# Varying a minibinder against the helical face of RidA

The surface covered by this binder lay mostly on the helices of RidA, an enamine deaminase from Actinomycetes. It consisted of a hydrophobic patch, a rim of polar and charged side chains, and loops to one side. The binder was a helical miniprotein of 70 residues.

Target sequence: MSTQMPEGRISSGGPWEDRYGYARAVVAGPHVLVSGCTATVGGEVQHVGDAYQQTLTAFSIALDAVEKAGTTRADVVRTRLYVVNAGDFDAVGKAHGEIFGDVRPVCTSVQVAGLVDERMLVEVEVEAYRPVERGSDED

Starting binder sequence: GRKEKGEELRKRLEKEIKEKYGENSKLKLKFIEIVAKHRVREAEKTDSTVEEEMEKFREDVAAVLKVMNQ

In the starting model, Leu27, Phe31 and Ile34 on the binder's second helix covered the patch formed by target Leu56, Phe59, Leu63 and Ile99. Binder Lys30, His38 and Arg41 met the rim, while Val67 and Met68 on the third helix touched target Ile61 and Ser60, respectively.

Each step made one or two replacements in the current lead, meaning the best design up to that point, and was judged against it. All structures and binding effects described here were computed and would need confirmation by experiment.

## Step 1: Lys30Leu + Arg41Glu

With Lys30Leu + Arg41Glu, the modelled complex appeared about as stable as that of the starting design, which remained the lead. Leu30 removed a positive charge near target Arg73, but lost the lysine's contact with target Ile99 and its hydrogen bond to the Glu98 backbone. Binder Arg41 had paired with target Glu98 while lying near Lys94; glutamate reversed this, pairing with Lys94 while lying near Glu98. Either charge therefore met both attraction and repulsion.

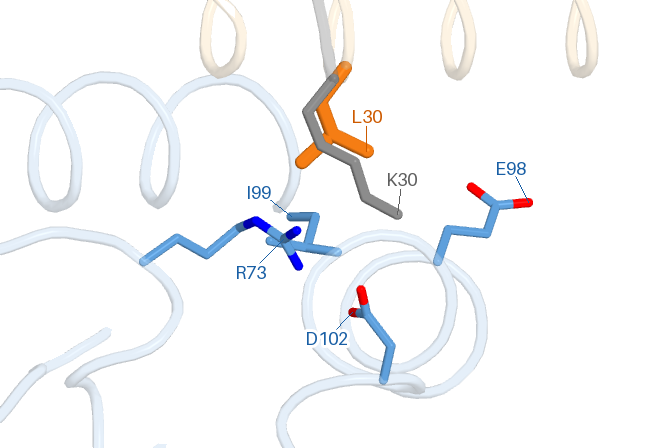
Lys30Leu is shown with the old side chain in gray, the new one in orange, and target Arg73, Glu98 and Ile99 in blue. These views use one predicted model apiece and draw its polar contacts as dashes; the text counts only contacts that most of the models share.

## Step 2: Leu27Arg

Leu27Arg made predicted binding much weaker and was dropped. The leucine had rested against target Leu63, Glu67 and Arg73, and the variant could not be placed reliably on the target. A long, charged side chain was probably a poor cover for the edge of the hydrophobic patch.

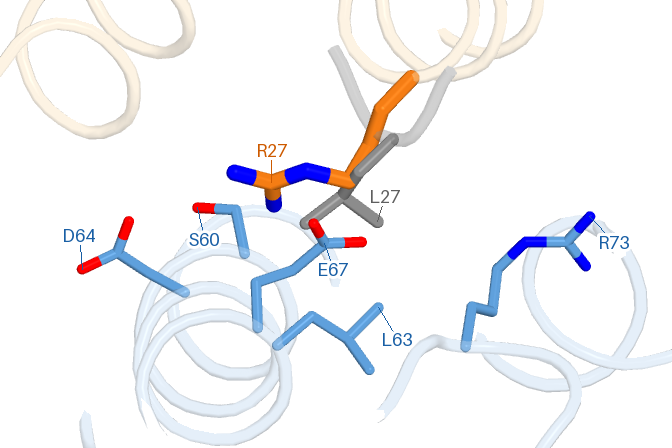
Leu27Arg is shown with target Leu63, Asp64, Glu67 and Arg73.

## Step 3: Leu27Ile + Phe31Arg

The Leu27Ile + Phe31Arg change severely hurt computed binding and was not kept. No dependable bound structure emerged. Binder Phe31 had nestled among target Leu56, Phe59, Ser60, Leu63 and Ile99, where burying a charge would be expected to cost a great deal, although the differently branched Ile27 may also have contributed.

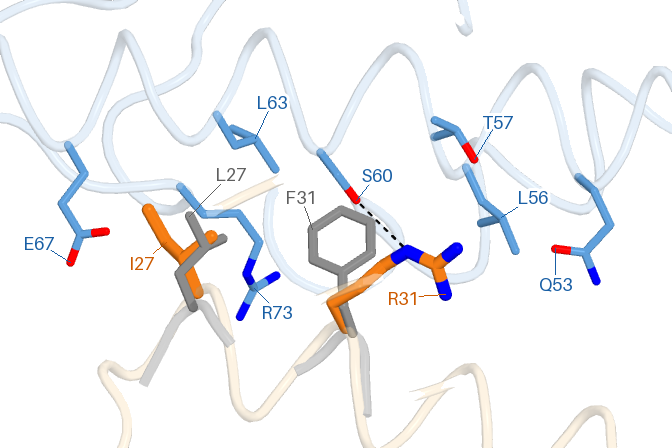
Leu27Ile + Phe31Arg is shown with target Leu56, Ser60, Leu63 and Glu67.

## Step 4: Lys30Leu

Lys30Leu alone was predicted to leave the binder neither tighter nor looser, so the lead stood. Leucine again touched target Arg73 and gave up the contacts with Glu98 and Ile99. Relief from charge repulsion may have roughly offset those losses.

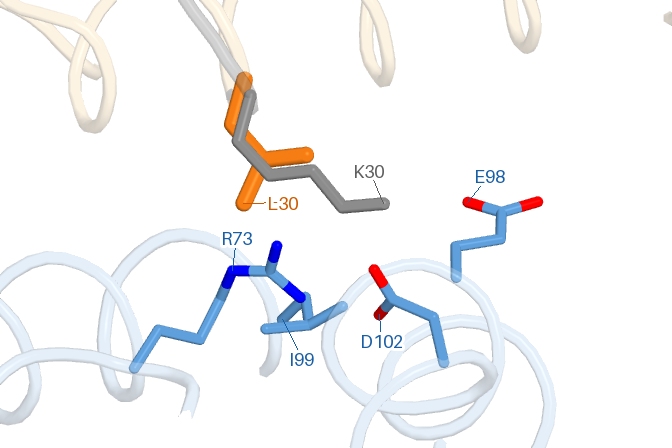
Lys30Leu is shown with target Arg73, Glu98, Ile99 and Asp102.

## Step 5: Lys30Tyr

Carrying Lys30Tyr, the modelled complex appeared less stable than that of the current lead, and the variant was set aside. Its placement was too uncertain to show what replaced the lysine's contacts. Since leucine had been tolerated, the bulky ring was a likelier cause than the missing charge.

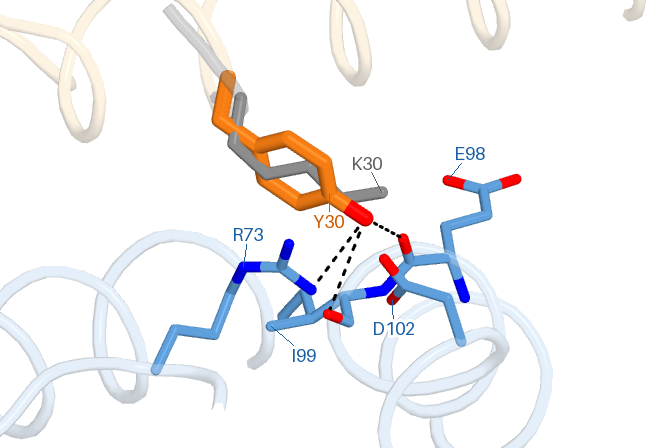
Lys30Tyr is shown with target Arg73, Glu98, Ile99 and Asp102.

## Step 6: Ala63Val

Ala63Val made predicted binding much stronger, and this variant became the current lead. The alanine, on the binder's third helix, had made no consistent contact with the target, whereas valine reached Gln46 in a target loop. Binder Lys66 also met target Val41, and binder Val67 met target Ser60. A little more hydrophobic bulk seemed to seat this helix more fully against RidA.

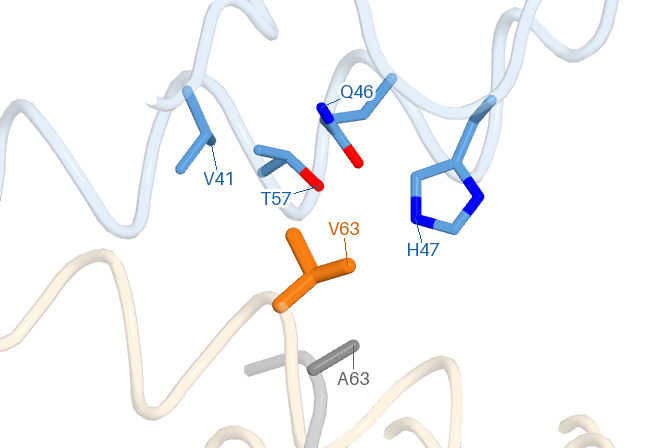
Ala63Val is shown with target Val41, Gln46, His47 and Thr57.

## Step 7: His38Ile

The His38Ile replacement greatly hurt predicted binding and was discarded. Histidine had lain against target Tyr52; isoleucine kept that contact and added target Leu56, while binder Lys37 gained a salt bridge to target Glu98. These contacts did not explain the loss. Possibly a flat ring suited the neighbouring tyrosine better than a branched aliphatic group did.

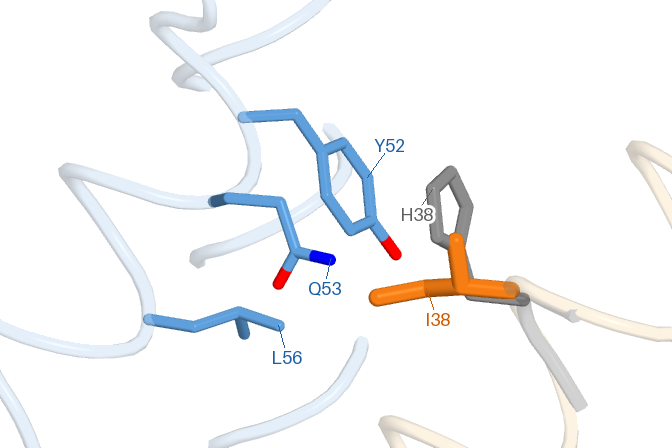
His38Ile is shown with target Tyr52, Gln53 and Leu56.

## Step 8: His38Phe

His38Phe left the expected affinity about level with that of the current lead, which kept its histidine. Phenylalanine leaned on target Tyr52 and Gln53, and binder Arg39 gained a hydrogen bond to that glutamine. Together with the isoleucine result, this suggested that ring shape mattered more here than polarity.

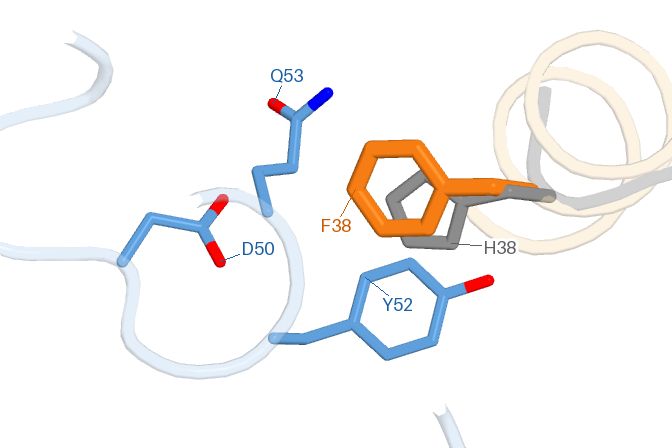
His38Phe is shown with target Asp50, Tyr52 and Gln53.

## Step 9: Asp60Asn

With Asp60Asn, the computed complex appeared about as stable as before, and the lead was unchanged. Aspartate and asparagine at this third-helix position each formed a hydrogen bond to target Gln53. The partner was neutral, which may explain why the negative charge was dispensable.

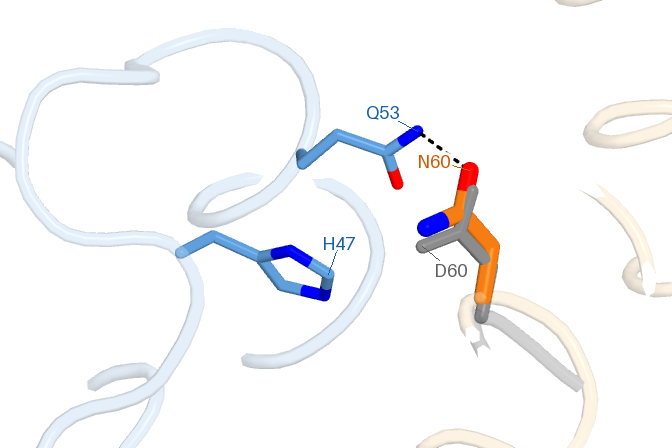
Asp60Asn is shown with target His47 and Gln53.

## Step 10: Val64Ile

Val64Ile strengthened predicted binding and joined Ala63Val in the current lead. Valine had lacked any lasting contact with RidA, but isoleucine, longer by one carbon, reached from the third helix to target Ser60. It plausibly filled a small gap while preserving the branched, nonpolar character of the position.

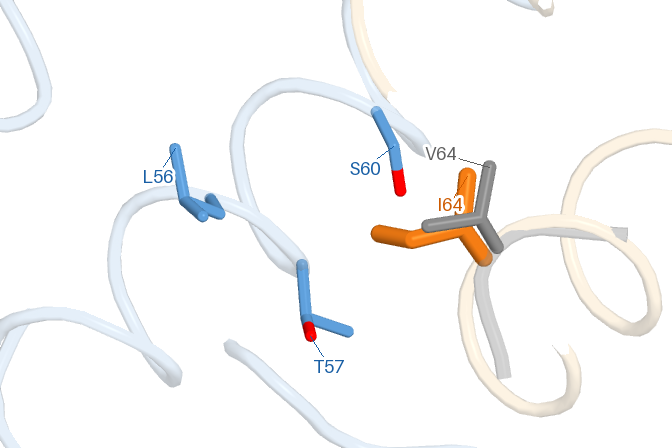
Val64Ile is shown with target Leu56, Thr57 and Ser60.

## Step 11: Val35Leu + Val67Ala

The Val35Leu + Val67Ala change helped computed binding, and both replacements were carried forward. On the second helix, Val35 had only grazed target Leu56, and leucine brushed both Leu56 and Gln53. On the third, Ala67 kept the valine's contact with target Ile61 but let go of target Val41.

Nearby, binder Ile64 gained contact with target Thr57, and binder Met68 with target Asp64. Enlarging one side chain while trimming another may have let the helices settle more closely, but neither replacement was tested alone.

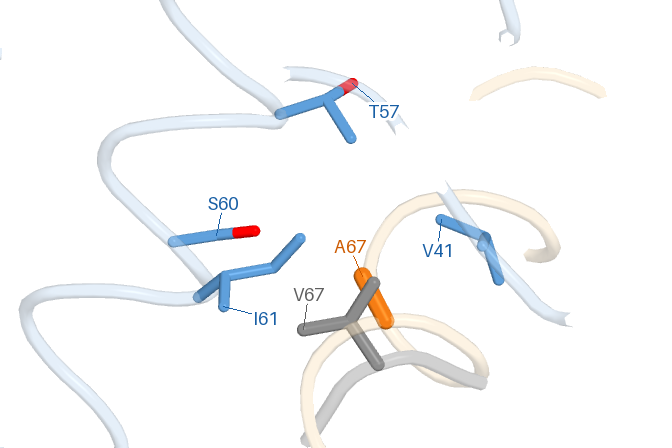
Val67Ala is shown with target Val41, Thr57, Ser60 and Ile61.

## Step 12: Leu27Arg + Phe31Ser

Leu27Arg + Phe31Ser was predicted to give a far looser binder than the current lead and was rejected. Arg27 still touched target Leu63 and formed salt bridges with target Asp64 and Glu67. Ser31, however, scarcely reached target Ser60 and vacated the patch that the ring had covered. The new ion pairs apparently could not make up for lost hydrophobic burial, and since Leu27Arg had fared badly alone, serine could not take all the blame.

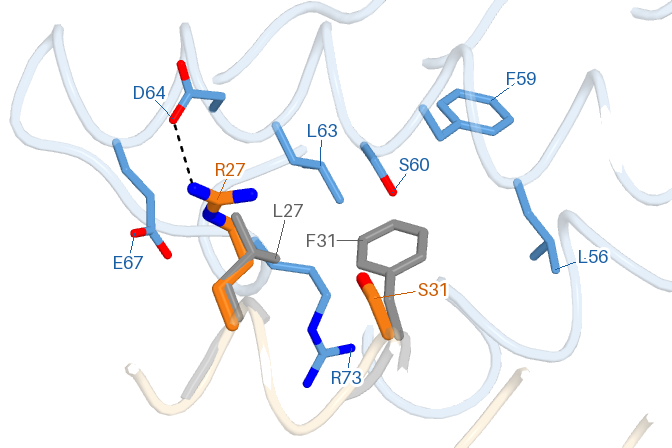
Leu27Arg + Phe31Ser is shown with target Leu56, Ser60, Leu63, Asp64 and Glu67.

## Step 13: Met68Tyr

Carrying Met68Tyr, the modelled complex appeared less stable, so methionine stayed. Both side chains, near the end of the third helix, contacted target Ser60 and Asp64. Although binder Leu35 and Gln70 gained contacts, binder Ile64 lost its packing against target Thr57 and Ser60. The rigid ring may have fitted less easily than flexible methionine and shifted the helix.

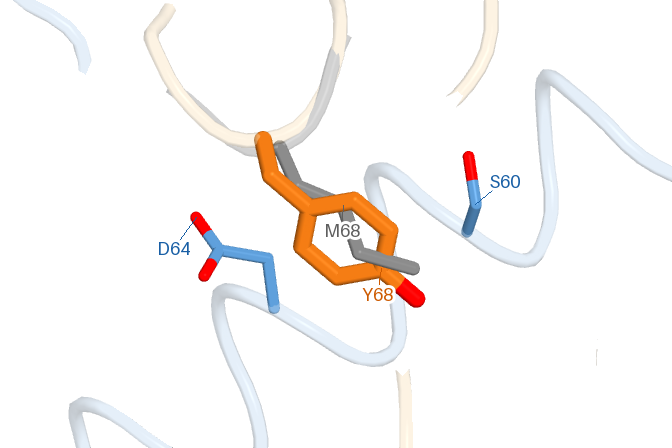
Met68Tyr is shown with target Ser60 and Asp64.

## Step 14: Lys30Pro

Lys30Pro weakened predicted binding and was not adopted. Lysine had lain along target Arg73 and Ile99, whereas proline only skimmed Arg73, and binder Leu27 exchanged that arginine for target Asp64. Proline lacks the backbone amide hydrogen used in helical bonding, so it may also have distorted the second helix.

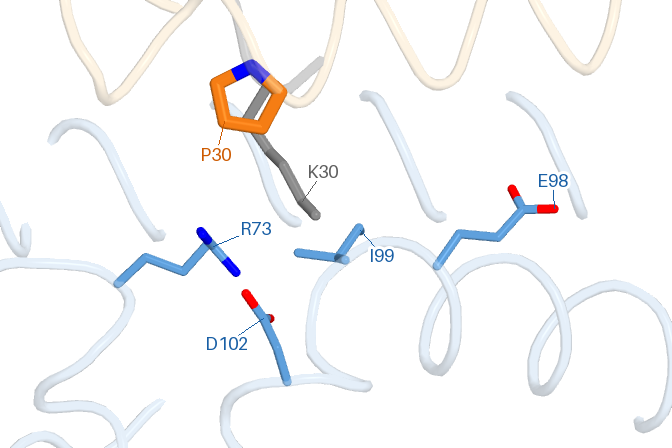
Lys30Pro is shown with target Arg73, Glu98 and Ile99.

## Step 15: Leu27Lys + Phe31Arg

The Leu27Lys + Phe31Arg change badly hurt computed binding, leaving the lead as it was. The variant had no trustworthy bound arrangement from which to read contacts. Both nonpolar side chains beside target Leu63 had become charged, and the likely penalty was stripping water from those charges against a hydrophobic surface.

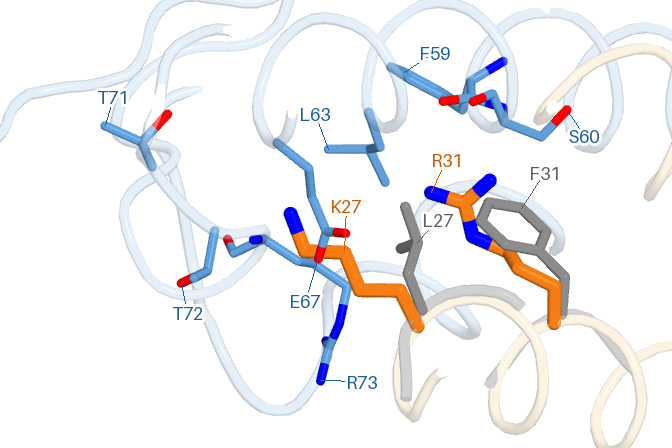
Leu27Lys + Phe31Arg is superimposed on the earlier design's pose, with target Phe59, Leu63, Glu67 and Arg73.

## Step 16: Ala67Ser

Ala67Ser was expected to make the binder neither tighter nor looser, and alanine was retained. Serine stayed against target Ile61 and added a hydrogen bond to target Ser60, while binder Ile64 lost touch with target Thr57. An interface hydrogen bond often just replaces one to water, which may be why it brought no clear gain.

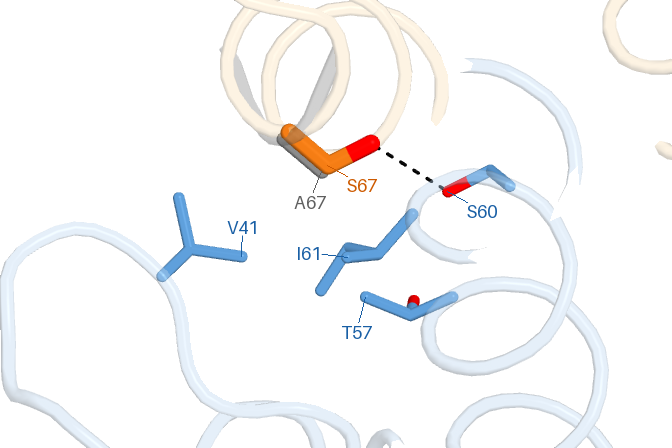
Ala67Ser is shown with target Thr57, Ser60 and Ile61.

## Step 17: Arg41Gln

With Arg41Gln, the predicted complex appeared about as stable as that of the current lead, which kept arginine. Glutamine gave up the salt bridge to target Glu98, but replaced the repulsion from target Lys94 with a hydrogen bond. As with glutamate earlier, gains and losses seemed to balance at this mixed-charge site.

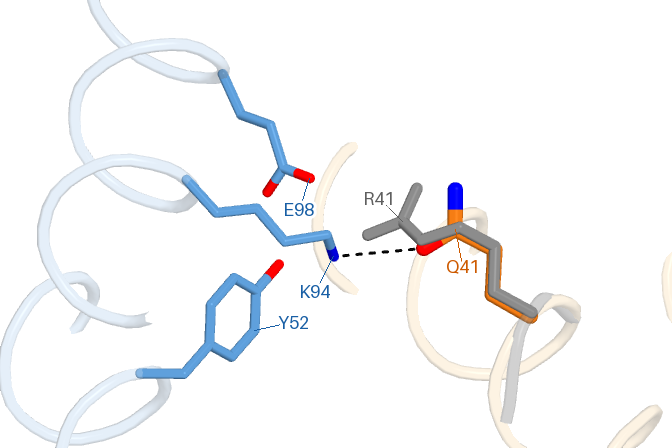
Arg41Gln is shown with target Tyr52, Lys94 and Glu98.

## Step 18: Phe31Met + Ile64Val

Phe31Met + Ile64Val made little difference to predicted binding and was not carried forward. Met31 held on to target Leu56 and Ile99 but not the ring's other partners, and Val64 only brushed target Thr57 and Ser60. Binder Leu35, meanwhile, pressed more firmly on target Leu56.

The thinner contacts did not readily explain this tolerance, given the earlier benefit of Ile64. Methionine may have preserved enough hydrophobic cover, though the two effects could not be separated.

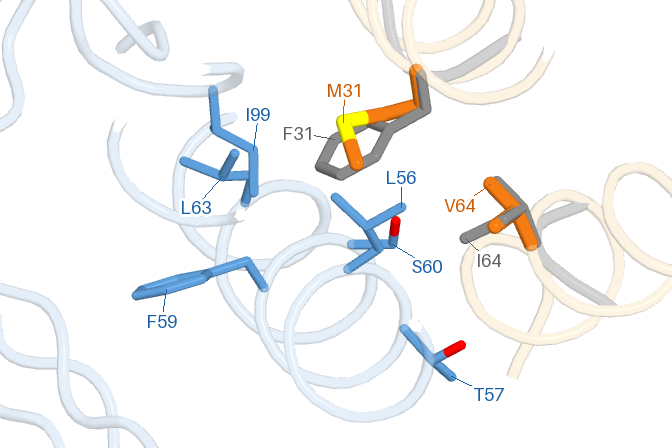
Phe31Met + Ile64Val is shown with target Leu56, Thr57, Ser60 and Ile99.

## Step 19: Phe31Arg + Gln70Phe

The Phe31Arg + Gln70Phe change sharply hurt modelled binding and was dropped. Arg31 touched target Leu56 and hydrogen-bonded to Ser60, abandoning the rest of the patch. At the binder's tip, Gln70 had hydrogen-bonded to the backbone of target Thr40 and Gly42; phenylalanine instead lay against target Ser12 and Lys68. Either loss could have mattered, although the result matched those of the other variants containing Arg31.

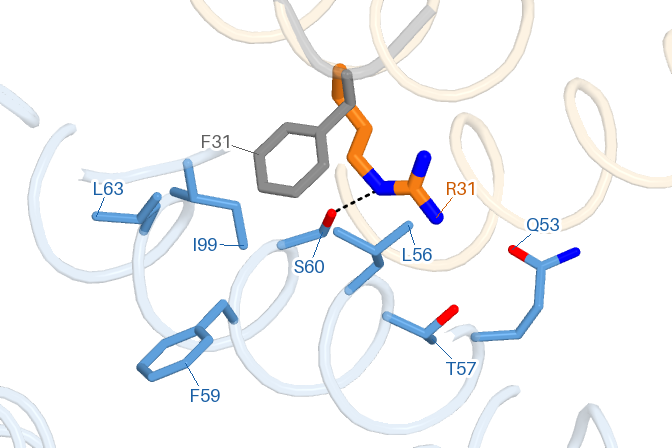
Phe31Arg is shown with target Leu56, Phe59, Ser60, Leu63 and Ile99.

## The resulting design

The best design overall was the lead from step 11, carrying Val35Leu + Ala63Val + Val64Ile + Val67Ala. Its predicted binding was far better than that of the start.

Final binder sequence: GRKEKGEELRKRLEKEIKEKYGENSKLKLKFIEILAKHRVREAEKTDSTVEEEMEKFREDVAVILKAMNQ

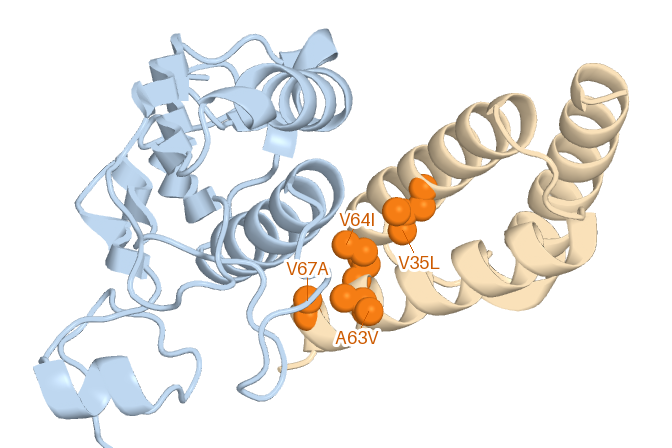
The whole final complex is shown with the target in pale blue, the binder in pale orange, and side chains that differ from the start as orange spheres.

## What this surface wanted from a binder

On the binder's second helix, the predictions favored nonpolar Leu27, Phe31 and Ile34 over the target's hydrophobic patch, although Ile34 was never varied and Met31 was tolerated in one pairing. Binder position 38 did best with a ring, histidine or phenylalanine, beside target Tyr52.

On the third helix, they favored modest aliphatic growth: binder Val63 toward target Gln46, and binder Ile64 toward target Ser60. Binder Leu35 and Ala67 helped as a pair. The rim was more permissive, accepting lysine or leucine at binder position 30, arginine or glutamine at 41, aspartate or asparagine at 60, and alanine or serine at 67.

The predictions disfavored every variant with a charged or polar residue at binder position 27 or 31, as well as isoleucine at 38, proline or tyrosine at 30, and tyrosine at 68. Added salt bridges and hydrogen bonds were no guarantee of improvement; the computed gains came with small adjustments in nonpolar fit around an intact hydrophobic centre.